# Side-chain chemistry of a minibinder against a Desulfovibrionaceae phosphotransferase

A surface that mixes hydrophobic and charged groups poses a chemical problem: covering nonpolar side chains is favorable, but stripping water from neighboring charges is costly unless they find new partners. The largely helical site studied here, on a phosphotransferase from Desulfovibrionaceae, was such a surface. All structures and outcomes below were predicted by computation, and none was measured.

Target sequence, possibly one domain of the protein: MSDAVFNEQAFYSHLGGDTELGAEILKVYMVDAPARAKALAEALTSDDKDLAVKYSHALKGISATIRANSMALIAERIEQVSRKGDLESARTYMPEVETELEAVLEAVQNYLNK

Starting 65-residue minibinder: SAEERRREIQRLDRQLVATALELQRLGRPSPELDARIASLRRQLVAAGAPPEFVADVAEGLAPVQ

Predicted starting complex, target first:
Amino acid sequence: MSDAVFNEQAFYSHLGGDTELGAEILKVYMVDAPARAKALAEALTSDDKDLAVKYSHALKGISATIRANSMALIAERIEQVSRKGDLESARTYMPEVETELEAVLEAVQNYLNK
Amino acid sequence: SAEERRREIQRLDRQLVATALELQRLGRPSPELDARIASLRRQLVAAGAPPEFVADVAEGLAPVQ
């Protein structure tokens, strides 16, 4: 469960043990993931399919980069239904995004404080 | 050997992530950095890295257009 939120061992191994580069990437996540989630929420409120696809894809990508696997899966679901034009279903996933984002940011911050 | 291939993939992957971060921090288009990212992606696929994994890493750090 906690590894699904942020798999720090997989993230560390992915970077060949470069903790300095890893910290830089996580700091980008701390800023960009909330911004992408906010943009996604706004796109869904505006019924804008193209932006919903764009920002769900972007949230998936940065989450996969740091091995925040649960967030990446949630964003992928939103992307898939948005591509089909089903923004109503996409909106039903946004509470999961919000809850998972809080969990990921906490886990990443705890990792950075080590 | 399999160990040598794994080390090569890790080395290339680190370079790809570092280059993608450089592009993100630049905040504007860079044909040079785009070409380096593309070259690293090809090398990773040739070394046996899954293509979908390679794409996800580079896109994750790229500026959102």
């Amino acid at each position: 469960m906690s590894d699904a939120v942020f798999n720090e061992q997989a993230f560390y191994s992915h970077l060949g043990g470069d903790t300095e580069l890893g910290a830089e990437i996580l700091k980008v996540y701390m800023v960009d993931a909330p911004a992408r989630a906010k943009a996604l929420a706004e796109a869904l409120t505006s019924d804008d399919k193209d932006l919903a696809v764009k920002y769900s894809h972007a949230l998936k990508g940065i989450s996969a980069t740091i091995r925040a696997n649960s967030m990446a899966l949630i964003a992928e679901r939103i992307e898939q239904v948005s591509r089909k034009g089903d923004l109503e279903s996409a909106r039903t996933y946004m509470p999961e995004v919000e809850t998972e984002l809080e969990a990921v940011l906490e886990a990443v911050q705890n990792y950075l404080n080590k | 050997s399999a160990e040598e291939r794994r080390r090569e993939i890790q080395r290339l992957d680190r370079q790809l992530v570092a280059t993608a971060l450089e592009l993100q921090r630049l905040g504007r288009p860079s044909p040079e950095l785009d070409a380096r990212i593309a070259s690293l992606r090809r090398q990773l696929v040739a070394a046996g890295a899954p293509p979908e994994f390679v794409a996800d890493v580079a896109e994750g750090l790229a500026p959102v257009q």

Each mutant was made from, and compared with, the baseline, meaning the best design up to that point. All swaps were in the binder.

## 1. R14Y

For the R14Y mutant, predicted affinity held steady. Arg14, in the binder's first helix, had formed a salt bridge with target Asp18. Tyrosine hydrogen-bonded to that aspartate and also lay against target Leu15 and Leu21, perhaps offsetting the lost charge. The baseline kept arginine.

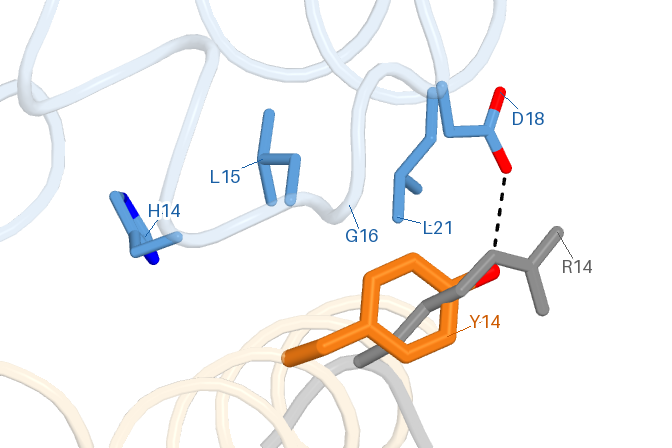
R14Y beside target Leu15, Asp18 and Leu21, with the old side chain gray, the new one orange and target residues blue. In every panel, a dashed line is a polar contact in that particular model; the text counts only contacts that most of the models share.

## 2. L61T and V64I

Together, L61T and V64I were expected to weaken binding greatly. Leu61, in the binder's third helix, had touched target Thr65, while Val64, in the following loop, had rested against target Arg36, Lys54 and Tyr55. The mutant could not be placed reliably, so its contacts offered no explanation.

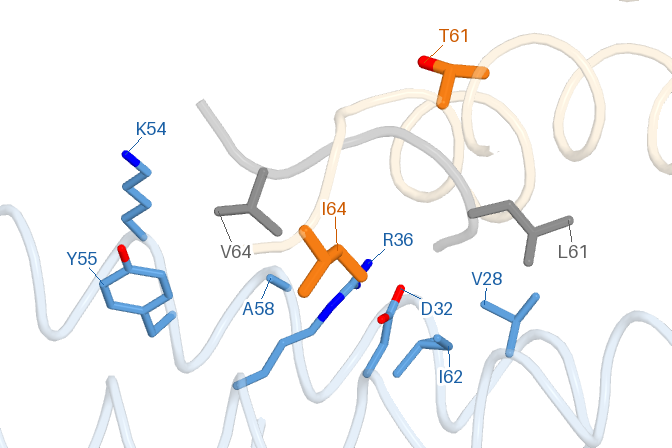
L61T and V64I laid onto the earlier pose, near target Val28, Arg36, Lys54 and Tyr55.

## 3. G60M and A62K

In terms of predicted binding, G60M with A62K was a step backward. Binder Gly60 and Ala62, around the end of the third helix, had hydrogen-bonded through their backbones to target Arg36. Long side chains may have hindered that close approach, although the mutant's position was uncertain.

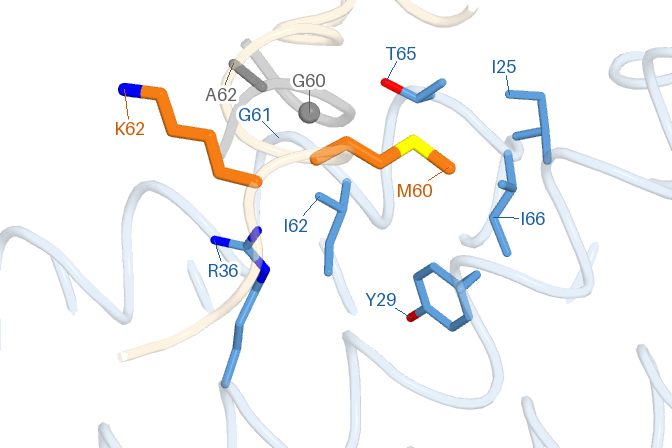
G60M and A62K with target Arg36, Gly61, Ile62 and Thr65.

## 4. L21Y

In the L21Y mutant, the modelled interaction was severely weakened. Binder Leu21, in the first helix, had only grazed target Leu21, Glu24, Ile25 and Val28. No dependable arrangement emerged with tyrosine, suggesting that light contact did not mean room for a large, polar-tipped ring.

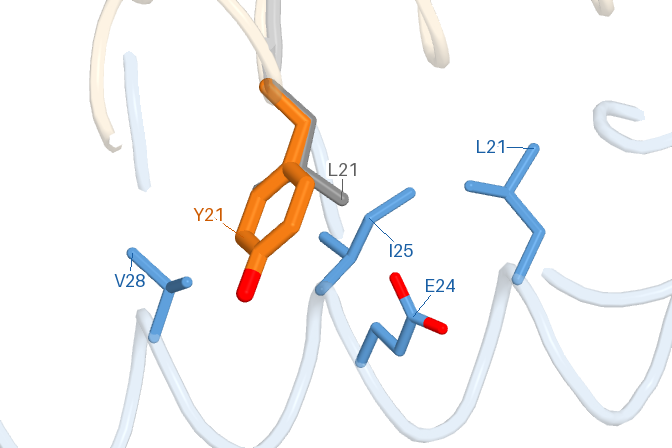
L21Y laid onto the earlier pose, among target Leu21, Glu24, Ile25 and Val28.

## 5. G60Y

The G60Y mutant was predicted to lose affinity. Its binding geometry was unresolved, but this swap isolated position 60. Glycine's lack of a side chain probably suited a place where the binder backbone approached target Arg36.

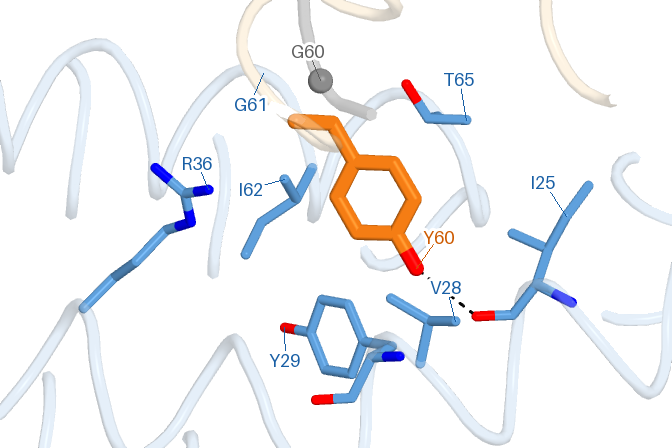
G60Y with target Tyr29, Arg36, Gly61 and Ile62.

## 6. Q24R

The Q24R mutant looked like a large improvement in predicted binding and became the baseline. Gln24, in the binder's first helix, had lain against target Val28. Arginine kept that contact and added a salt bridge to target Asp32, apparently outweighing repulsion from nearby target Arg36. Binder Leu21 also gained packing against target Ile25, and binder Leu61 against target Val28 and Ile62.

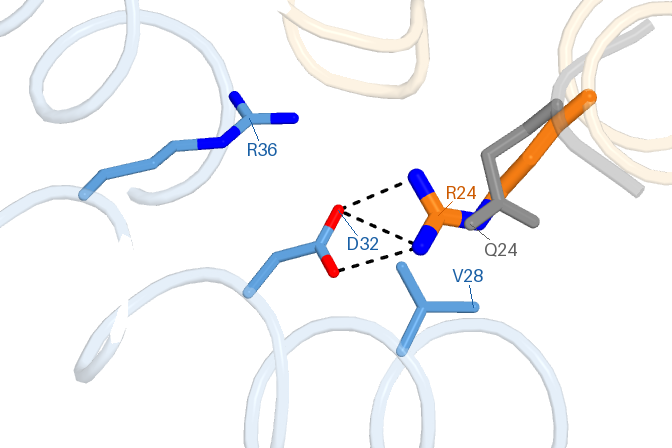
Q24R with target Val28, Asp32 and Arg36.

## 7. E59D

For the E59D mutant, computed affinity declined. The shorter acid, in the third helix, retained glutamate's hydrogen bond to target His57 and packed against it too. However, binder Leu61 lost contact with target Val28, which may have been the cost in this setting.

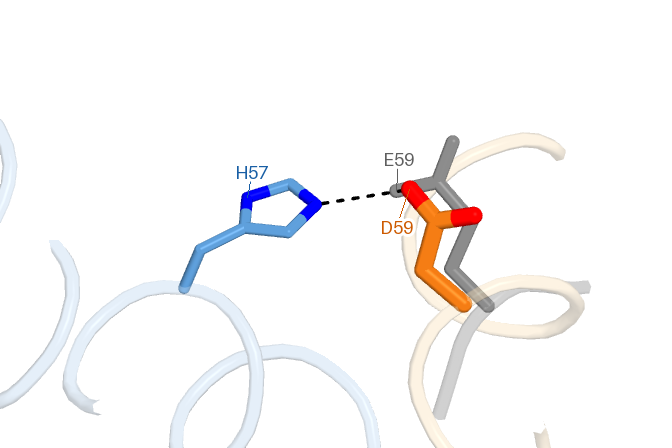
E59D beside target His57.

## 8. G60A and V64P

G60A with V64P was expected to weaken binding. Binder Ala60 kept the backbone bond to target Arg36 and touched target Gly61, but proline gave up valine's packing against target Arg36, Lys54, Tyr55 and Ala58. The salt bridge from binder Asp13 to target Arg67 also disappeared. Either swap could have been responsible.

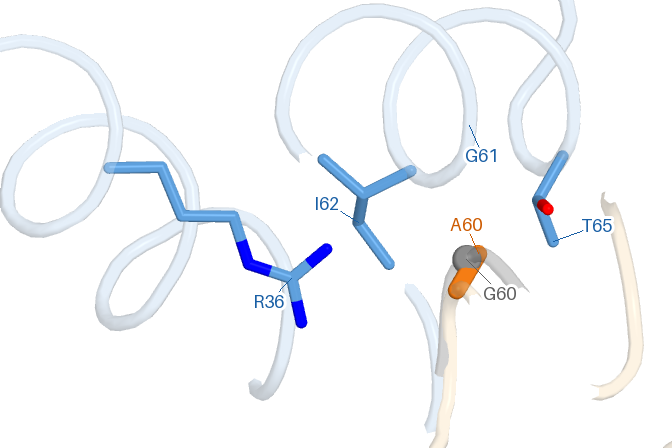
G60A with target Arg36, Gly61, Ile62 and Thr65.

## 9. V17A

In terms of predicted binding, V17A was neither a gain nor a loss, and valine stayed. This first-helix residue had packed against target Leu15 and Ile25, which alanine scarcely reached. A new hydrogen bond from binder Gln10 to the backbone of target Ser13 may have compensated.

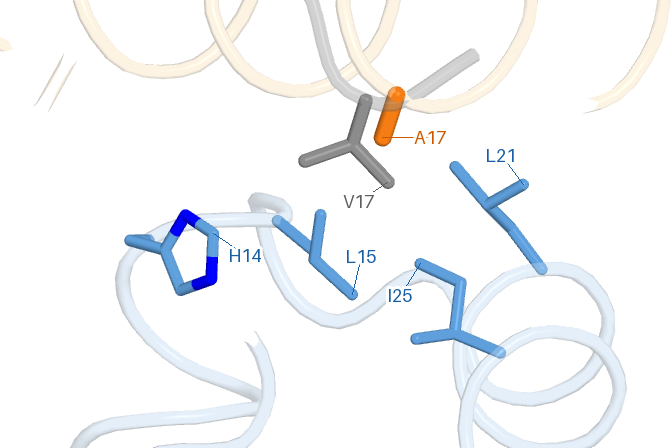
V17A with target Leu15, Leu21 and Ile25.

## 10. R24L and E59Y

With R24L and E59Y, the modelled interaction was sharply weakened. Leucine could not reproduce arginine's salt bridge to target Asp32, and tyrosine replaced the acid bonded to target His57. Losing the bridge was a plausible cause, but the swaps were not separated and no trustworthy pose emerged.

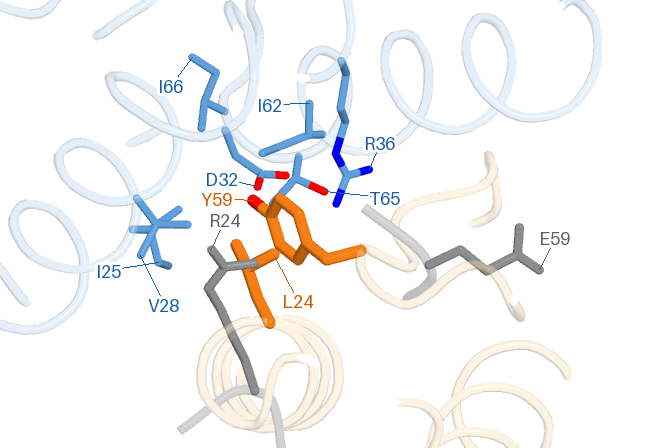
R24L and E59Y with target Val28, Asp32 and Arg36.

## 11. G60V and V64I

The mutant carrying G60V and V64I was predicted to lose much affinity. Binder Val60 kept the backbone bond and added packing against target Ala58, Gly61 and Ile62. Yet binder Ile64 retained only target Arg36, and binder Leu61 left target Thr65. The extra bulk may have unseated this end of the binder.

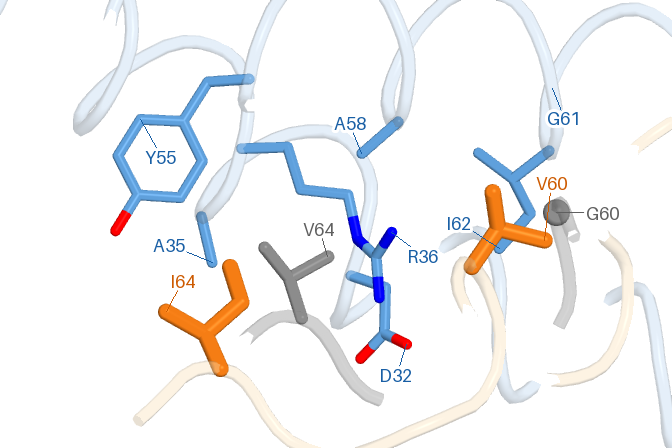
G60V and V64I with target Arg36, Tyr55, Ala58, Gly61 and Ile62.

## 12. R6Q and A20L

R6Q with A20L looked like an improvement in the predictions, and both swaps entered the baseline. Neither first-helix position had made steady contact before. Afterward, Gln6 merely brushed target Gly16, and Leu20 still had no stable partner. The binder shifted, however, bringing its Gln10 to hydrogen-bond with the backbone of target Gly16 and its Phe53 onto target His14 and Leu15. The benefit seemed indirect and could not be assigned to either swap.

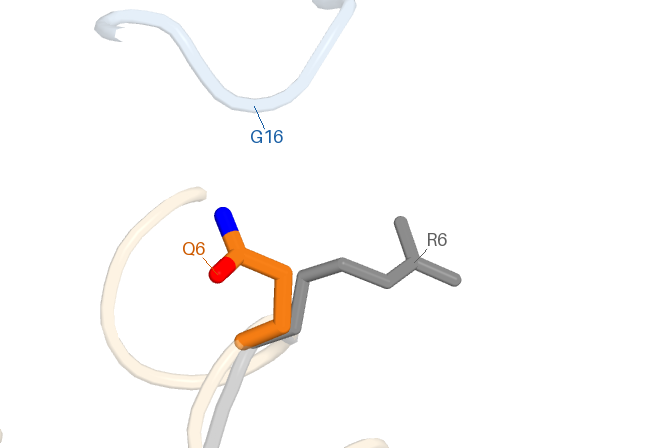
R6Q near target Gly16, with the old binder laid onto the new pose.

## 13. D56Y

For the D56Y mutant, predicted affinity fell steeply. Asp56, in the binder's third helix, had touched target Ala64, bonded through its backbone to target Thr65 and formed a salt bridge with target Arg67. Tyrosine preserved all but the bridge, suggesting that the charge mattered, although contacts elsewhere were also lost.

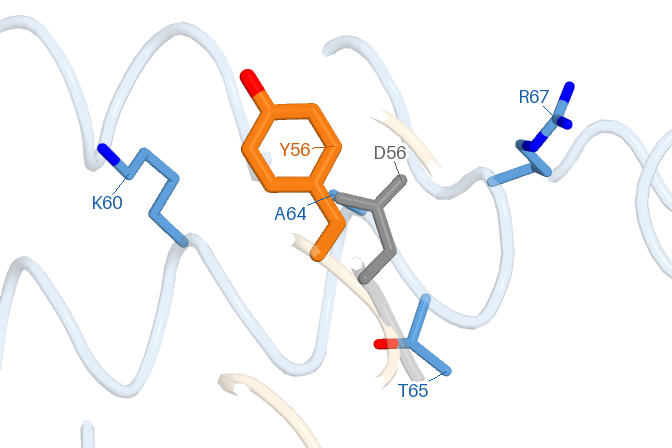
D56Y with target Lys60, Ala64, Thr65 and Arg67.

## 14. R24G and L61F

R24G with L61F was expected to weaken binding drastically. Glycine removed the side chain paired with target Asp32 and may have loosened the helix, while phenylalanine enlarged the residue lying against target Val28. Without a credible placement, these effects could not be distinguished.

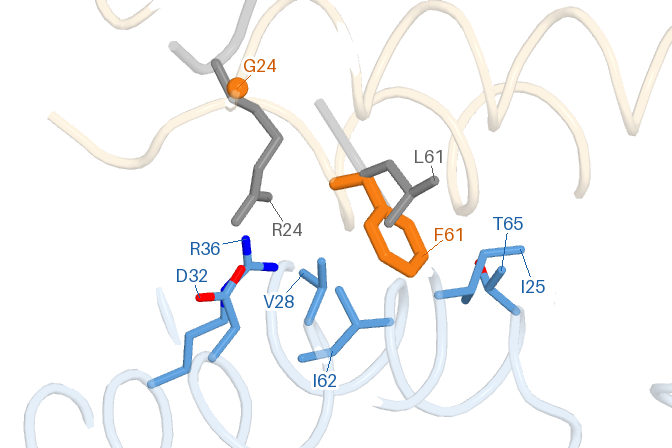
R24G and L61F with target Val28, Asp32, Arg36 and Ile62.

## 15. R14Q and D56E

In terms of predicted binding, R14Q with D56E was a long step backward. Binder Gln14 exchanged the salt bridge to target Asp18 for packing and a hydrogen bond at target Leu15. Binder Glu56 paired with target Lys60 instead of Arg67 and lost the backbone bond to target Thr65. The acid's length may therefore have mattered, although neither swap was tested alone.

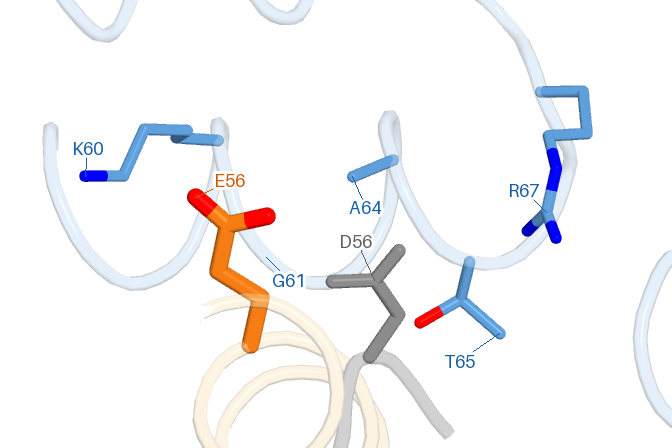
D56E with target Lys60, Ala64, Thr65 and Arg67.

## 16. F53Y

In the F53Y mutant, the computed interaction was weakened. Phe53, in the binder's third helix, had nestled against target His14, Leu15 and Arg67. Tyrosine hydrogen-bonded to that arginine but left the histidine and leucine as the binder shifted, and the bridge from binder Asp56 broke. The hydroxyl probably favored a polar partner at the expense of packing.

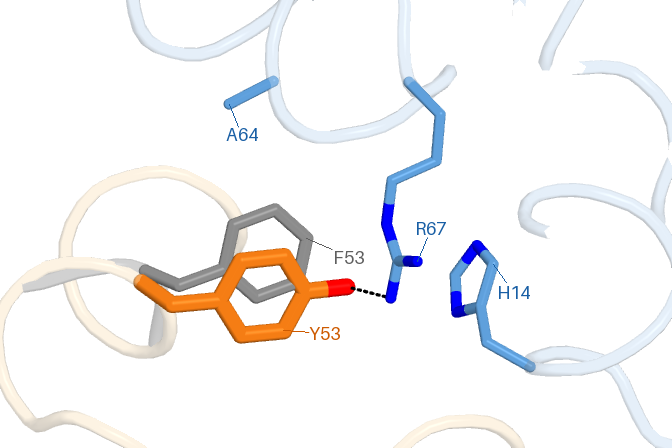
F53Y near target His14, Ala64 and Arg67, with the old binder laid onto the new pose.

## 17. D13F and E59D

D13F with E59D looked like a major gain in predicted binding, and both swaps were carried forward. Asp13, in the binder's first helix, had only skimmed target His14, Leu15 and Leu21, whereas phenylalanine packed against that Leu15. Binder Asp59 hydrogen-bonded to and touched target His57, which glutamate no longer held steadily. Since E59D alone had been unfavorable, the new hydrophobic contact was an attractive explanation, but the baseline had changed and either swap could have contributed.

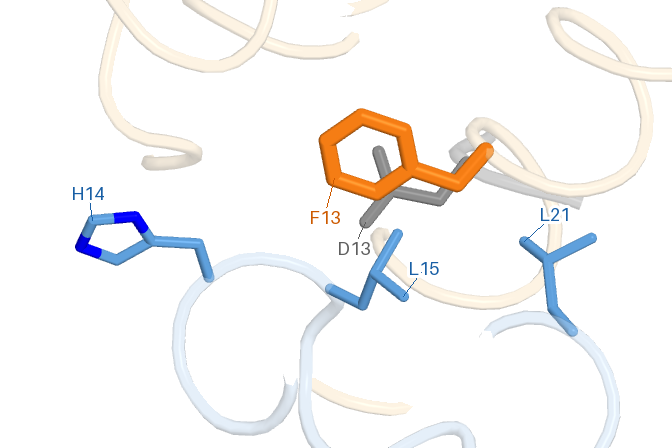
D13F with target His14, Leu15 and Leu21.

## 18. D56N and L61K

The mutant carrying D56N and L61K was predicted to lose a great deal of affinity. Asparagine neutralized the partner of target Arg67, and lysine put a charge where leucine had met target Val28. Both were plausible liabilities, but the complex was too uncertain to show new contacts.

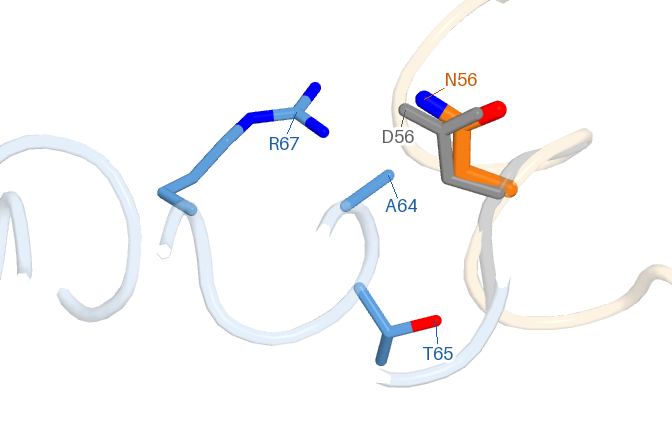
D56N laid onto the earlier pose, beside target Ala64, Thr65 and Arg67.

## 19. R14K and D56F

For R14K with D56F, predicted affinity declined. Lysine kept the bridge to target Asp18 but lost arginine's contacts with target Glu20 and Leu21. Phenylalanine preserved the contacts with target Ala64 and Thr65 but not the bridge to Arg67. Reduced charge pairing at either position could have explained the decline.

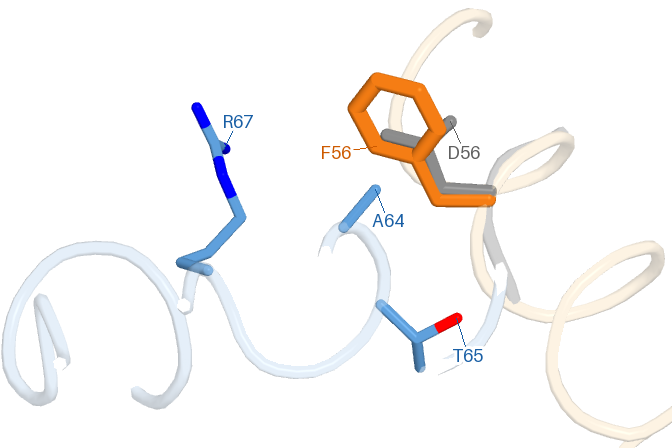
D56F with target Ala64, Thr65 and Arg67.

## What the predictions favored

The best design was mutant 17, which carried R6Q, D13F, A20L, Q24R and E59D and was predicted to bind far better than the start.

Final sequence: SAEERQREIQRLFRQLVATLLELRRLGRPSPELDARIASLRRQLVAAGAPPEFVADVADGLAPVQ

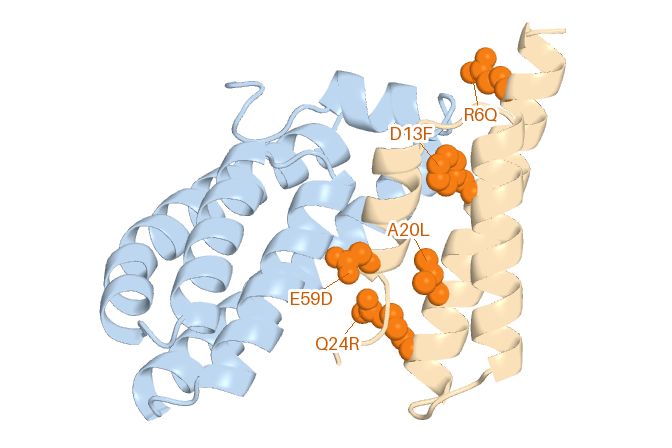
The final complex, with the target pale blue, the binder pale orange and side chains differing from the start as orange spheres.

The predictions favored hydrophobic packing supported by complementary charges. Binder Arg24, paired with target Asp32, gave the only gain traced to a single swap. Binder Asp56 paired with target Arg67, and every mutant replacing it fared worse. Binder Arg14 reached target Asp18 and Glu20, although tyrosine had been tolerated there.

For packing, the favored binder residues were Phe53 against target Phe11, His14 and Leu15, Leu61 against target Val28, and Val64 against target Lys54, Tyr55 and Ala58. Position 17 accepted valine or alanine. Binder Gln6 with Leu20, and Phe13 with Asp59, were supported only as pairs.

The predictions argued against a side chain at binder Gly60, whose backbone bonded to target Arg36, and against tyrosine at positions 21, 53 or 56. Replacing binder Arg24, Leu61 or Val64 was also disfavored, though only in combined swaps. Added bulk or a new hydrogen bond was generally a poor trade when it displaced existing packing and salt bridges.